Student: An arginine in a loop of the target lies beside the binder's first helix, offering a positive charge, a long aliphatic stem and exposed backbone. How do substitutions fare around this site? The target is a YbaK/aminoacyl-tRNA synthetase-associated domain-containing protein from unclassified Verrucomicrobiota.

Target sequence: MTCLERIEQYLKQQGVRYEVLHHARAFTAQRVAQAEHIPGKMQVKVVILRSGDQFCMAVLPAVAHVDVAAFSKVVGKPCKLATETEFKDLFPDSEIGAMPPLGSFYMLPIYADDLLEEDDQIAMQAGTHTESVRIAWDDYLRLERPTLAQISHRAYA

Starting minibinder, 89 residues: SGPLTDPVERELRMEQLDLIDRMGQIQRNGGDQGEYQRLFARVEQLAREFAAHARRNNRPVAVDILRRMFERQAPENPGLLELIRKYLQ

A model of the two together, with the target as the first chain:
């Protein structure tokens, strides 16, 4: 079962409306958003962090960058970015960098950036660098129940 | 300036989101309007509790978040616009 097939089965079982987006191969979340012709703020990216042997999923807009210090404060312990070698075996159904923000699939806690609250819908990568899924933000919240916090750098003056 | 989300606000907001989802299912499927009105009444109670909690703790950002959630859900559930006017300005 591909990652996309697993996502579709999950969303159908939960009665969630969704759209599959097929796009040109792109290797960053911002380039994925461009290839889909959607705003970068609506495209989600997944960053894996760790505290000791525990891994966490940070979910944030493609246009934003994870603030590791803010993330650590939210988690309540020191965290650092996980390397690809450290986390690759957690996501056997996904190409590296194309992991969906679905902690329930991988038994990972999710910390989602609260800038995502500005979106009606989000687009998530679906296991490959050519496929994404768009769903309502409120459906994502209801299904995955992430911890919402400020986990990205804010460029405010 | 504390965290953008606190546990009480999260619990109240997530409960409202579940109830509003059930309300939307009733509207789409032509279901029992008595059940719809009971769900709406519970959402109103929770919105009132949420707003009171957020204001007591000087958290206008929390009120903005719930208001935007209600705005997104209002096309299927127009009565939510009245709850915005009552509690979430």
């Amino acid at each position: 079962m591909t990652c996309l097939e697993r996502i579709e089965q999950y969303l159908k079982q939960q009665g969630v409306r969704y759209e599959v987006l097929h796009h040109a191969r792109a290797f960053t979340a911002q380039r994925v958003a461009q290839a889909e012709h959607i705003p970068g703020k609506m495209q989600v990216k997944v960053v894996i962090l760790r505290s000791g042997d525990q891994f966490c999923m940070a979910v944030l807009p493609a246009v934003a960058h994870v603030d590791v210090a803010a993330f650590s404060k939210v988690v309540g312990k020191p965290c650092k970015l996980a390397t690809e070698t450290e986390f690759k075996d957690l996501f056997p159904d996904s190409e590296i960098g194309a992991m969906p923000p679905l902690g329930s699939f991988y038994m990972l806690p999710i910390y989602a950036d609260d800038l995502l609250e500005e979106d009606d819908q989000i687009a998530m990568q679906a296991g490959t660098h050519t496929e994404s899924v768009r769903i309502a933000w409120d459906d994502y919240l209801r299904l995955e129940r992430p911890t919402l916090a400020q986990i990205s750098h804010r460029a405010y003056a | 300036s504390g965290p953008l989300t606190d546990p009480v606000e999260r619990e109240l907001r997530m409960e409202q989101l579940d109830l509003i989802d059930r309300m939307g299912q009733i509207q789409r499927n032509g279901g029992d309007q008595g059940e719809y009105q009971r769900l709406f009444a519970r959402v109103e109670q929770l919105a009132r509790e949420f707003a009171a909690h957020a204001r007591r703790n000087n958290r206008p950002v929390a009120v903005d978040i719930l208001r935007r959630m209600f705005e997104r859900q209002a096309p299927e559930n127009p009565g939510l616009l009245e709850l915005i006017r009552k509690y979430l300005q």

Tutor: That arginine is Arg145. Every structure and outcome here is computed, by scoring and comparing predicted interfaces, and none is measured. Each candidate is judged against the best design so far.

Student: What does tryptophan in place of the binder's Met14, in helix 1, do?

Tutor: It is inferior by the score. Methionine rests against the target's Leu141 and Arg145, and tryptophan reaches the same residues. The larger ring finds no new partner and may fit less comfortably.

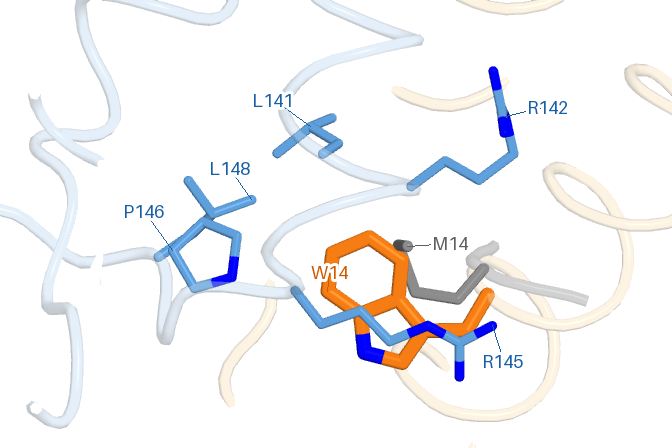
Tryptophan in place of Met14 near the target's Leu141 and Arg145, with the old side chain gray, the new one orange and target residues blue. Here and below, any dashes link polar atoms that lie close in one sampled model; the text goes by what most predictions agree on, which may be fewer bonds.

Student: And histidine in place of Asp18, a turn along that helix?

Tutor: That candidate is far inferior. Aspartate forms a salt bridge with the target's Arg145, which a mostly neutral histidine cannot reproduce. The variant has no reliable predicted placement, so its contacts cannot be read.

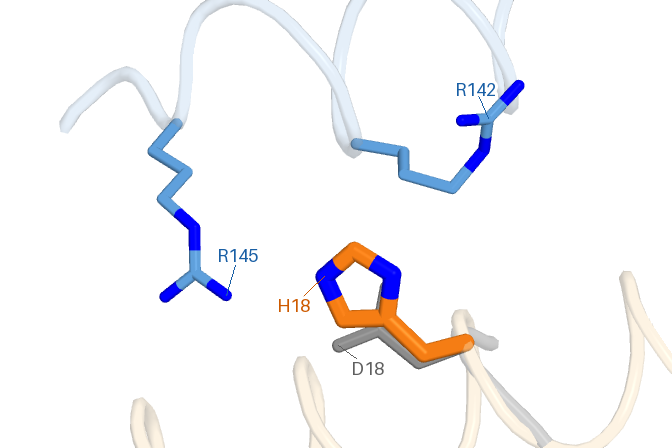
Histidine in place of Asp18, with the target's Arg142 and Arg145.

Student: What about tryptophan in place of Asp18?

Tutor: By the score, it is far inferior too. The ring lies against the target's Arg145, but the salt bridge is gone, and a new hydrogen bond from the binder's Arg68 to the backbone of the target's Glu117 does not compensate. Lost charge, added bulk or both may be responsible.

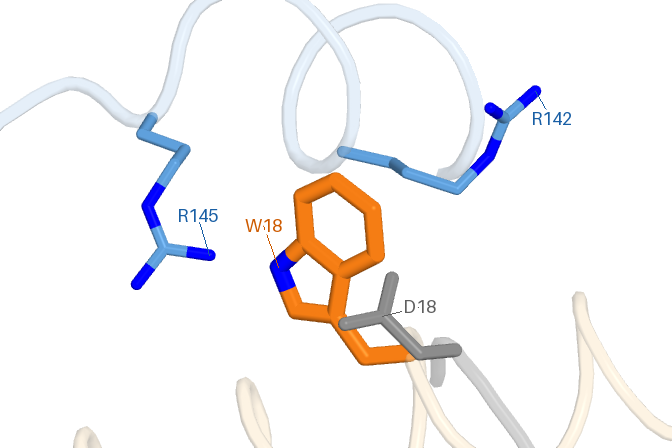
Tryptophan in place of Asp18, beside the target's Arg142 and Arg145.

Student: How does arginine in place of Glu71, in helix 3, fare?

Tutor: It is superior by the score, and Arg71 is carried forward. Neither side chain keeps a steady contact with the target, and the binder's Met14 even loses touch with the target's Leu141. The contacts don't explain the gain, though an effect on overall charge or on the binder's fold is possible.

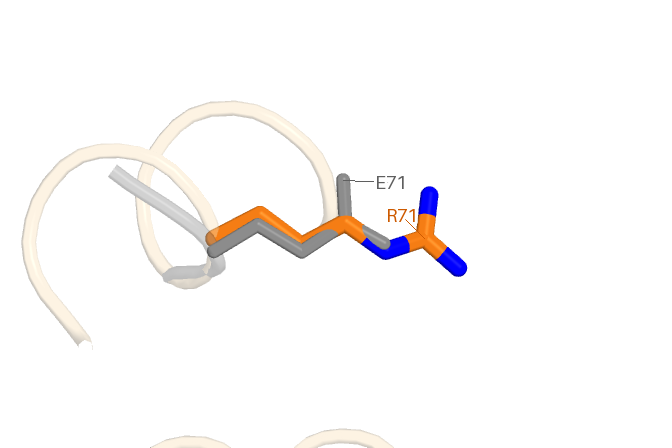
Arginine in place of Glu71, with no target residue near enough to draw.

Student: Suppose helix 1 has glutamate in place of Arg13.

Tutor: The result is far inferior by the score. Arginine makes a salt bridge with the target's Glu117, whereas the variant cannot be placed with confidence. Presumably the reversal turns attraction into repulsion at this acidic patch.

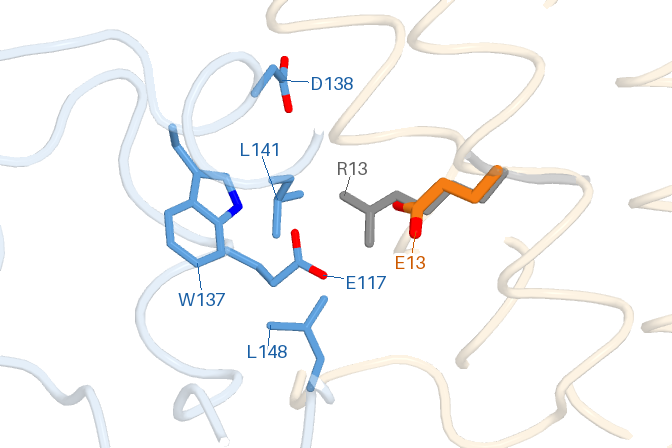
Glutamate in place of Arg13, laid onto the earlier design's pose near the target's Glu117, Trp137 and Asp138.

Student: What happens with tyrosine in place of Met14?

Tutor: This candidate is far superior, and the best design so far now carries Tyr14 and Arg71. Methionine at this stage touches only the target's Arg145. Tyrosine lies against Leu141 as well and hydrogen bonds to the backbone of Pro146. Its ring seems to cover the nonpolar surface while positioning a hydroxyl, which tryptophan lacks. Elsewhere, the binder's Pro3, Leu4 and Gln73 settle against the target's Thr147, Ala149 and Asp138 respectively, while the binder's Arg72 leaves Asp120.

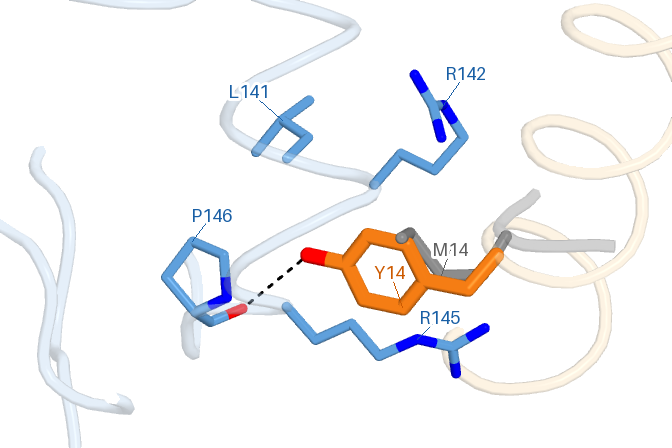
Tyrosine in place of Met14, with the target's Leu141, Arg145 and Pro146.

Student: And glutamate in place of Arg28, further along helix 1?

Tutor: It comes out far inferior by the score. Arginine sits against the target's Arg17 despite their like charges, and glutamate makes a salt bridge there instead. However, the binder's Pro3 loses the target's Val74 and Thr147, and its Leu4 loses a backbone hydrogen bond with Leu148, although its Thr5 gains Thr147. The new pairing may shift the binder at the expense of its N-terminal loop.

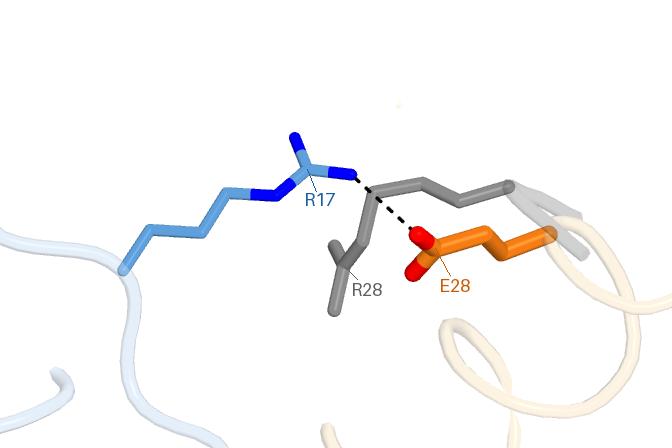
Glutamate in place of Arg28, next to the target's Arg17.

Student: In that loop, what does glutamine in place of Gly2 give?

Tutor: An inferior candidate. Glycine grazes the target's Val74 and Ala149, while glutamine holds no lasting contact. The binder's Arg72 regains the target's Asp120, but the same Pro3 contacts and Leu4 hydrogen bond disappear. Glycine's small size or backbone freedom may help the loop lie along the target's strand.

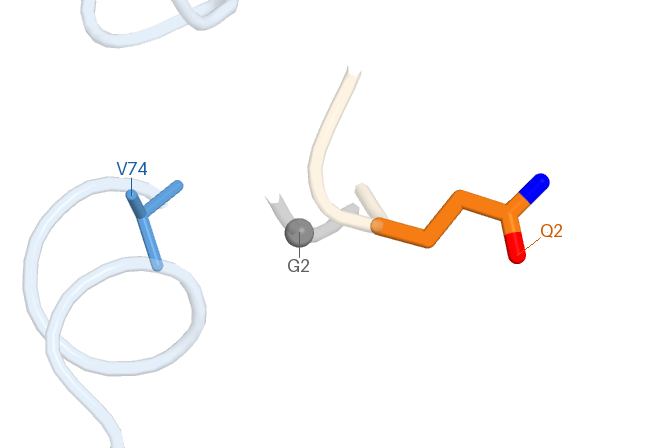
Glutamine in place of Gly2, near the target's Val74.

Student: How about valine in place of Tyr14?

Tutor: The score makes it inferior. Valine still meets the target's Arg145 but gives up Leu141 and the hydrogen bond to Pro146. It is probably too short, and it has no polar tip. Tryptophan's result suggests that size alone is not enough either.

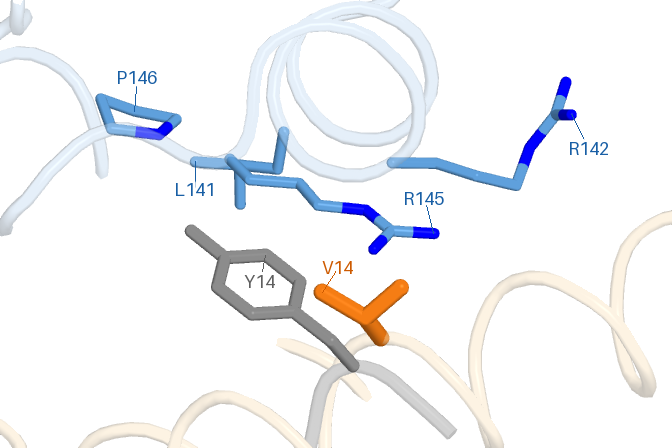
Valine in place of Tyr14, with the target's Leu141, Arg145 and Pro146.

Student: What about leucine in place of Pro3, in the N-terminal loop?

Tutor: The two are about level by the score, so proline stays. Proline nestles against the target's Val74 and Thr147, whereas leucine only brushes those residues, Leu148 and Ala149. The binder's Gly2 gains a backbone hydrogen bond with the target's Gln150, and its Ile65 meets Glu117, which may offset the looser fit.

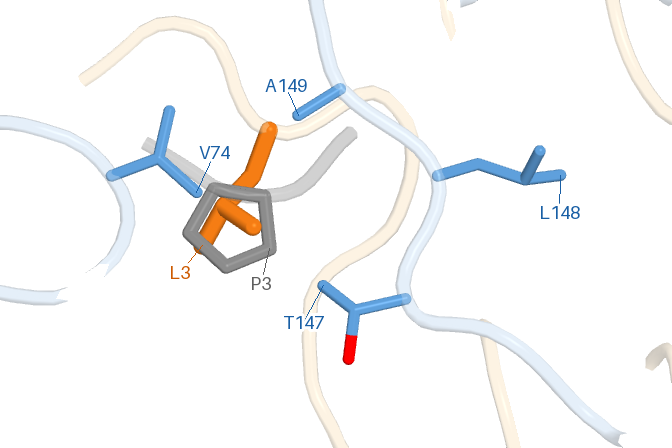
Leucine in place of Pro3, by the target's Val74, Thr147, Leu148 and Ala149.

Student: And phenylalanine in place of Glu11, in helix 1?

Tutor: That one is far inferior. Neither residue steadily touches the target. The binder's Arg10 gains a hydrogen bond to the backbone of the target's Pro146, while its Pro3 loses Val74 and Thr147 and its Leu4 loses Ala149. These shifts don't clearly explain so large a drop. Removing an acid near the target's Arg145 might contribute.

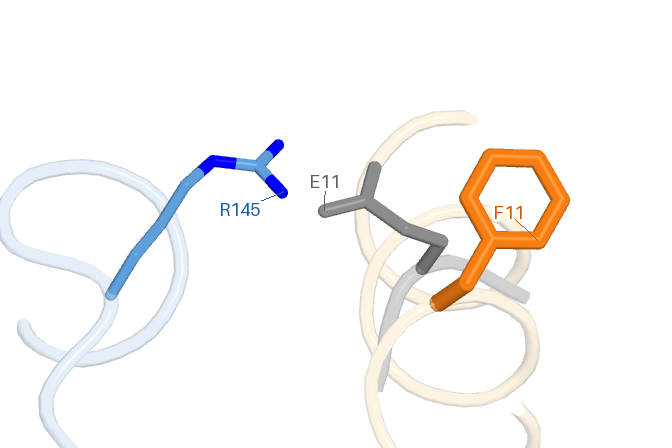
Phenylalanine in place of Glu11, near the target's Arg145.

Student: What comes of glutamate in place of Asp21, on the same helix?

Tutor: The score is essentially unchanged, and aspartate is kept. It forms a salt bridge with the target's Arg142 while sitting near the like-charged Asp139. Glutamate remains near Asp139 and against Arg142 but loses the bridge, which suggests that pairing adds little.

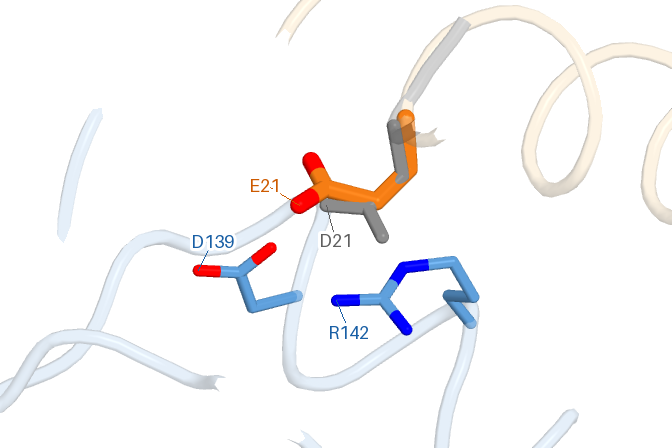
Glutamate in place of Asp21, with the target's Asp139 and Arg142.

Student: And with phenylalanine in place of Asp21?

Tutor: Again it is about even, and the substitution is not retained. The ring rests on the target's Gly15 and Arg142, shedding both the salt bridge and the like-charge encounter. The binder's Glu11 also picks up a salt bridge with the target's Arg145. Position 21 seems to tolerate quite different chemistry.

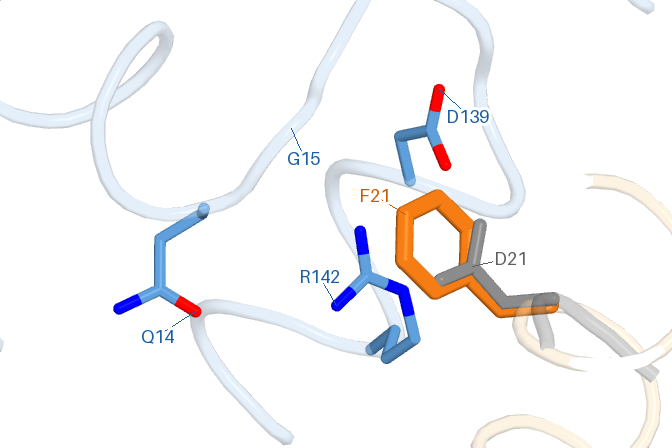
Phenylalanine in place of Asp21, with the target's Gly15, Asp139 and Arg142.

Student: In helix 3, how does histidine in place of Gln73 compare?

Tutor: It is inferior by the score. Both side chains touch the target's Asp138 and hydrogen bond to it. The binder's Arg68 gains a hydrogen bond to the backbone of the target's Glu117, but its Pro3 loses Thr147 and its Leu4 loses Asp114 and Ala149. Perhaps the stiffer ring keeps its bond only by nudging the whole binder.

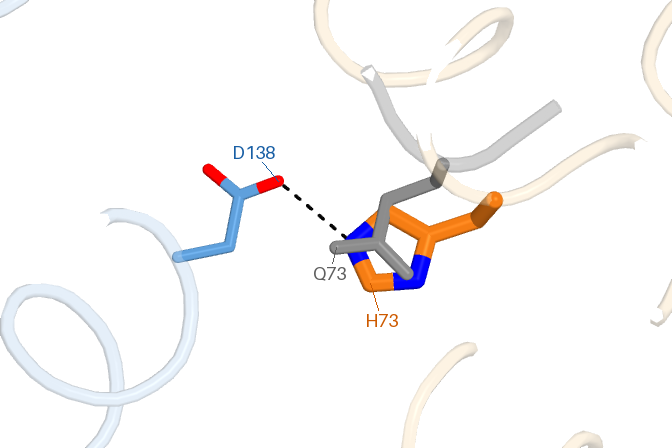
Histidine in place of Gln73, beside the target's Asp138.

Student: What about asparagine in place of Ile65, also in helix 3?

Tutor: The score hardly moves, so isoleucine remains. It just skims the target's Glu117, while asparagine makes fuller contact, as does the binder's Arg68. Meanwhile the binder's Pro3 loses the target's Val74 and Thr147, and its Leu4 loses Asp114. Evidently such loop losses do not always lower the score, so they are an uncertain explanation elsewhere.

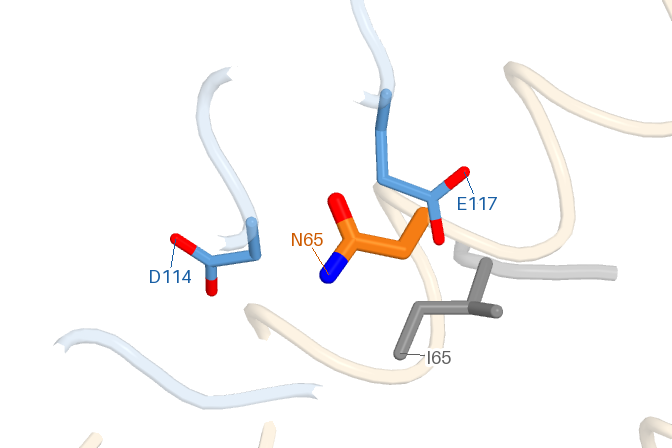
Asparagine in place of Ile65, near the target's Asp114 and Glu117.

Student: What does glutamate in place of Asp18 do?

Tutor: It is roughly equal by the score, and aspartate stays. Both lie against the target's Arg142, but glutamate lacks the salt bridge to Arg145. That particular bridge therefore looks dispensable. Given histidine and tryptophan, what seems to matter is a negative charge near these arginines, the absence of a ring, or both.

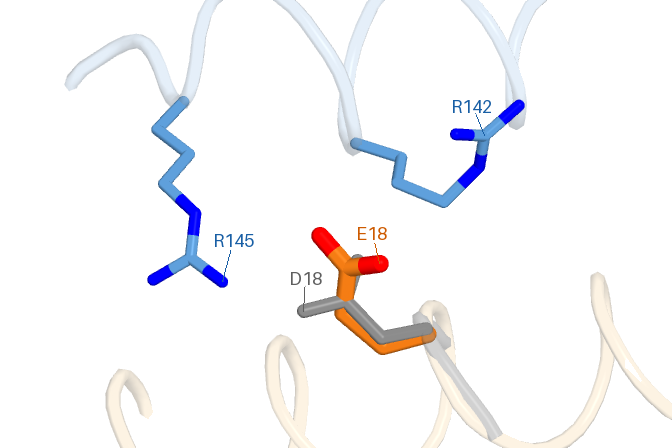
Glutamate in place of Asp18, with the target's Arg142 and Arg145.

Student: And methionine in place of Arg68, in helix 3?

Tutor: The candidate is inferior. Arginine only brushes the target's Glu117, and methionine sits more fully against it. The binder's Pro3 and Leu4 lose the same contacts as with asparagine at position 65, which costs little there. The likelier cause is the loss of a positive charge near an acidic surface.

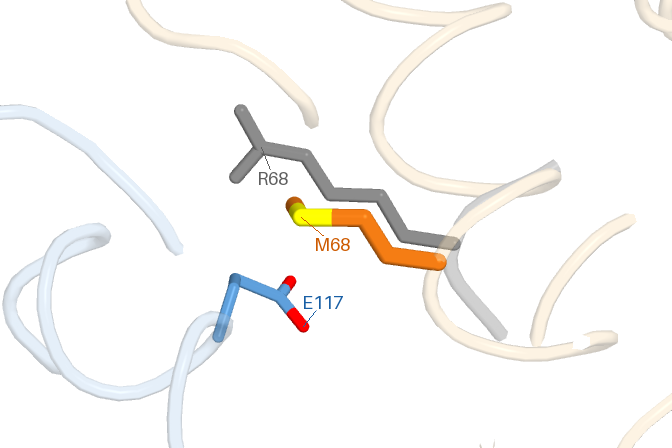
Methionine in place of Arg68, beside the target's Glu117.

Student: Which design is best overall?

Tutor: The one with tyrosine in place of Met14 and arginine in place of Glu71. It is far superior to the start by the score, and its interface is confidently predicted.

Final sequence: SGPLTDPVERELRYEQLDLIDRMGQIQRNGGDQGEYQRLFARVEQLAREFAAHARRNNRPVAVDILRRMFRRQAPENPGLLELIRKYLQ

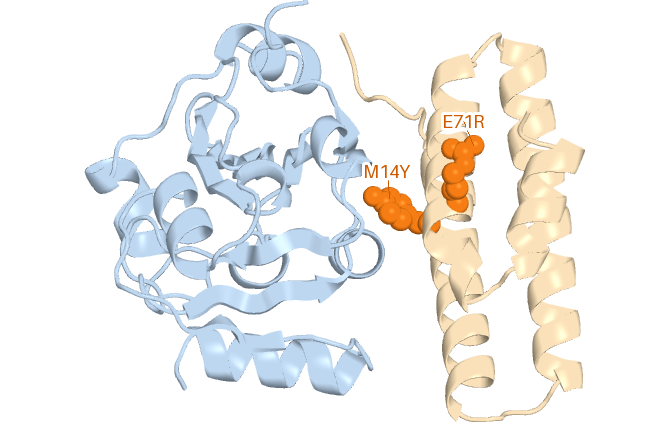
The final complex, with the target pale blue, the binder pale orange and the substituted Tyr14 and Arg71 as orange spheres.

Student: So what does this target want from a binder?

Tutor: The predictions favor a helix covering the target's Leu141, Arg142 and Arg145. On the binder, that means tyrosine at position 14, reaching the backbone of the target's Pro146, with Leu17 alongside and an acid at position 18. Position 21 is more forgiving.

The target's acidic Glu117 and Asp138 suit positive or hydrogen-bonding partners: the binder's Arg13, Arg72 and Gln73, with Arg68 nearby. Arg71 is favored too, without steady contact. The binder's N-terminal loop follows the target's strand from Thr147 to Ala149, with glycine preferred at position 2 and Leu4 pairing backbone to backbone with Leu148. The binder's Arg10 bonds to the backbone of the target's Arg145, and its Glu76 pairs with the target's Arg17, though positions 4, 10, 17, 72 and 76 are untested.

In the binder, the predictions disfavor tryptophan or valine at position 14, rings at 11, 18 and 73, methionine at 68, and charge reversal at 13 or 28, even when the reversal creates a salt bridge.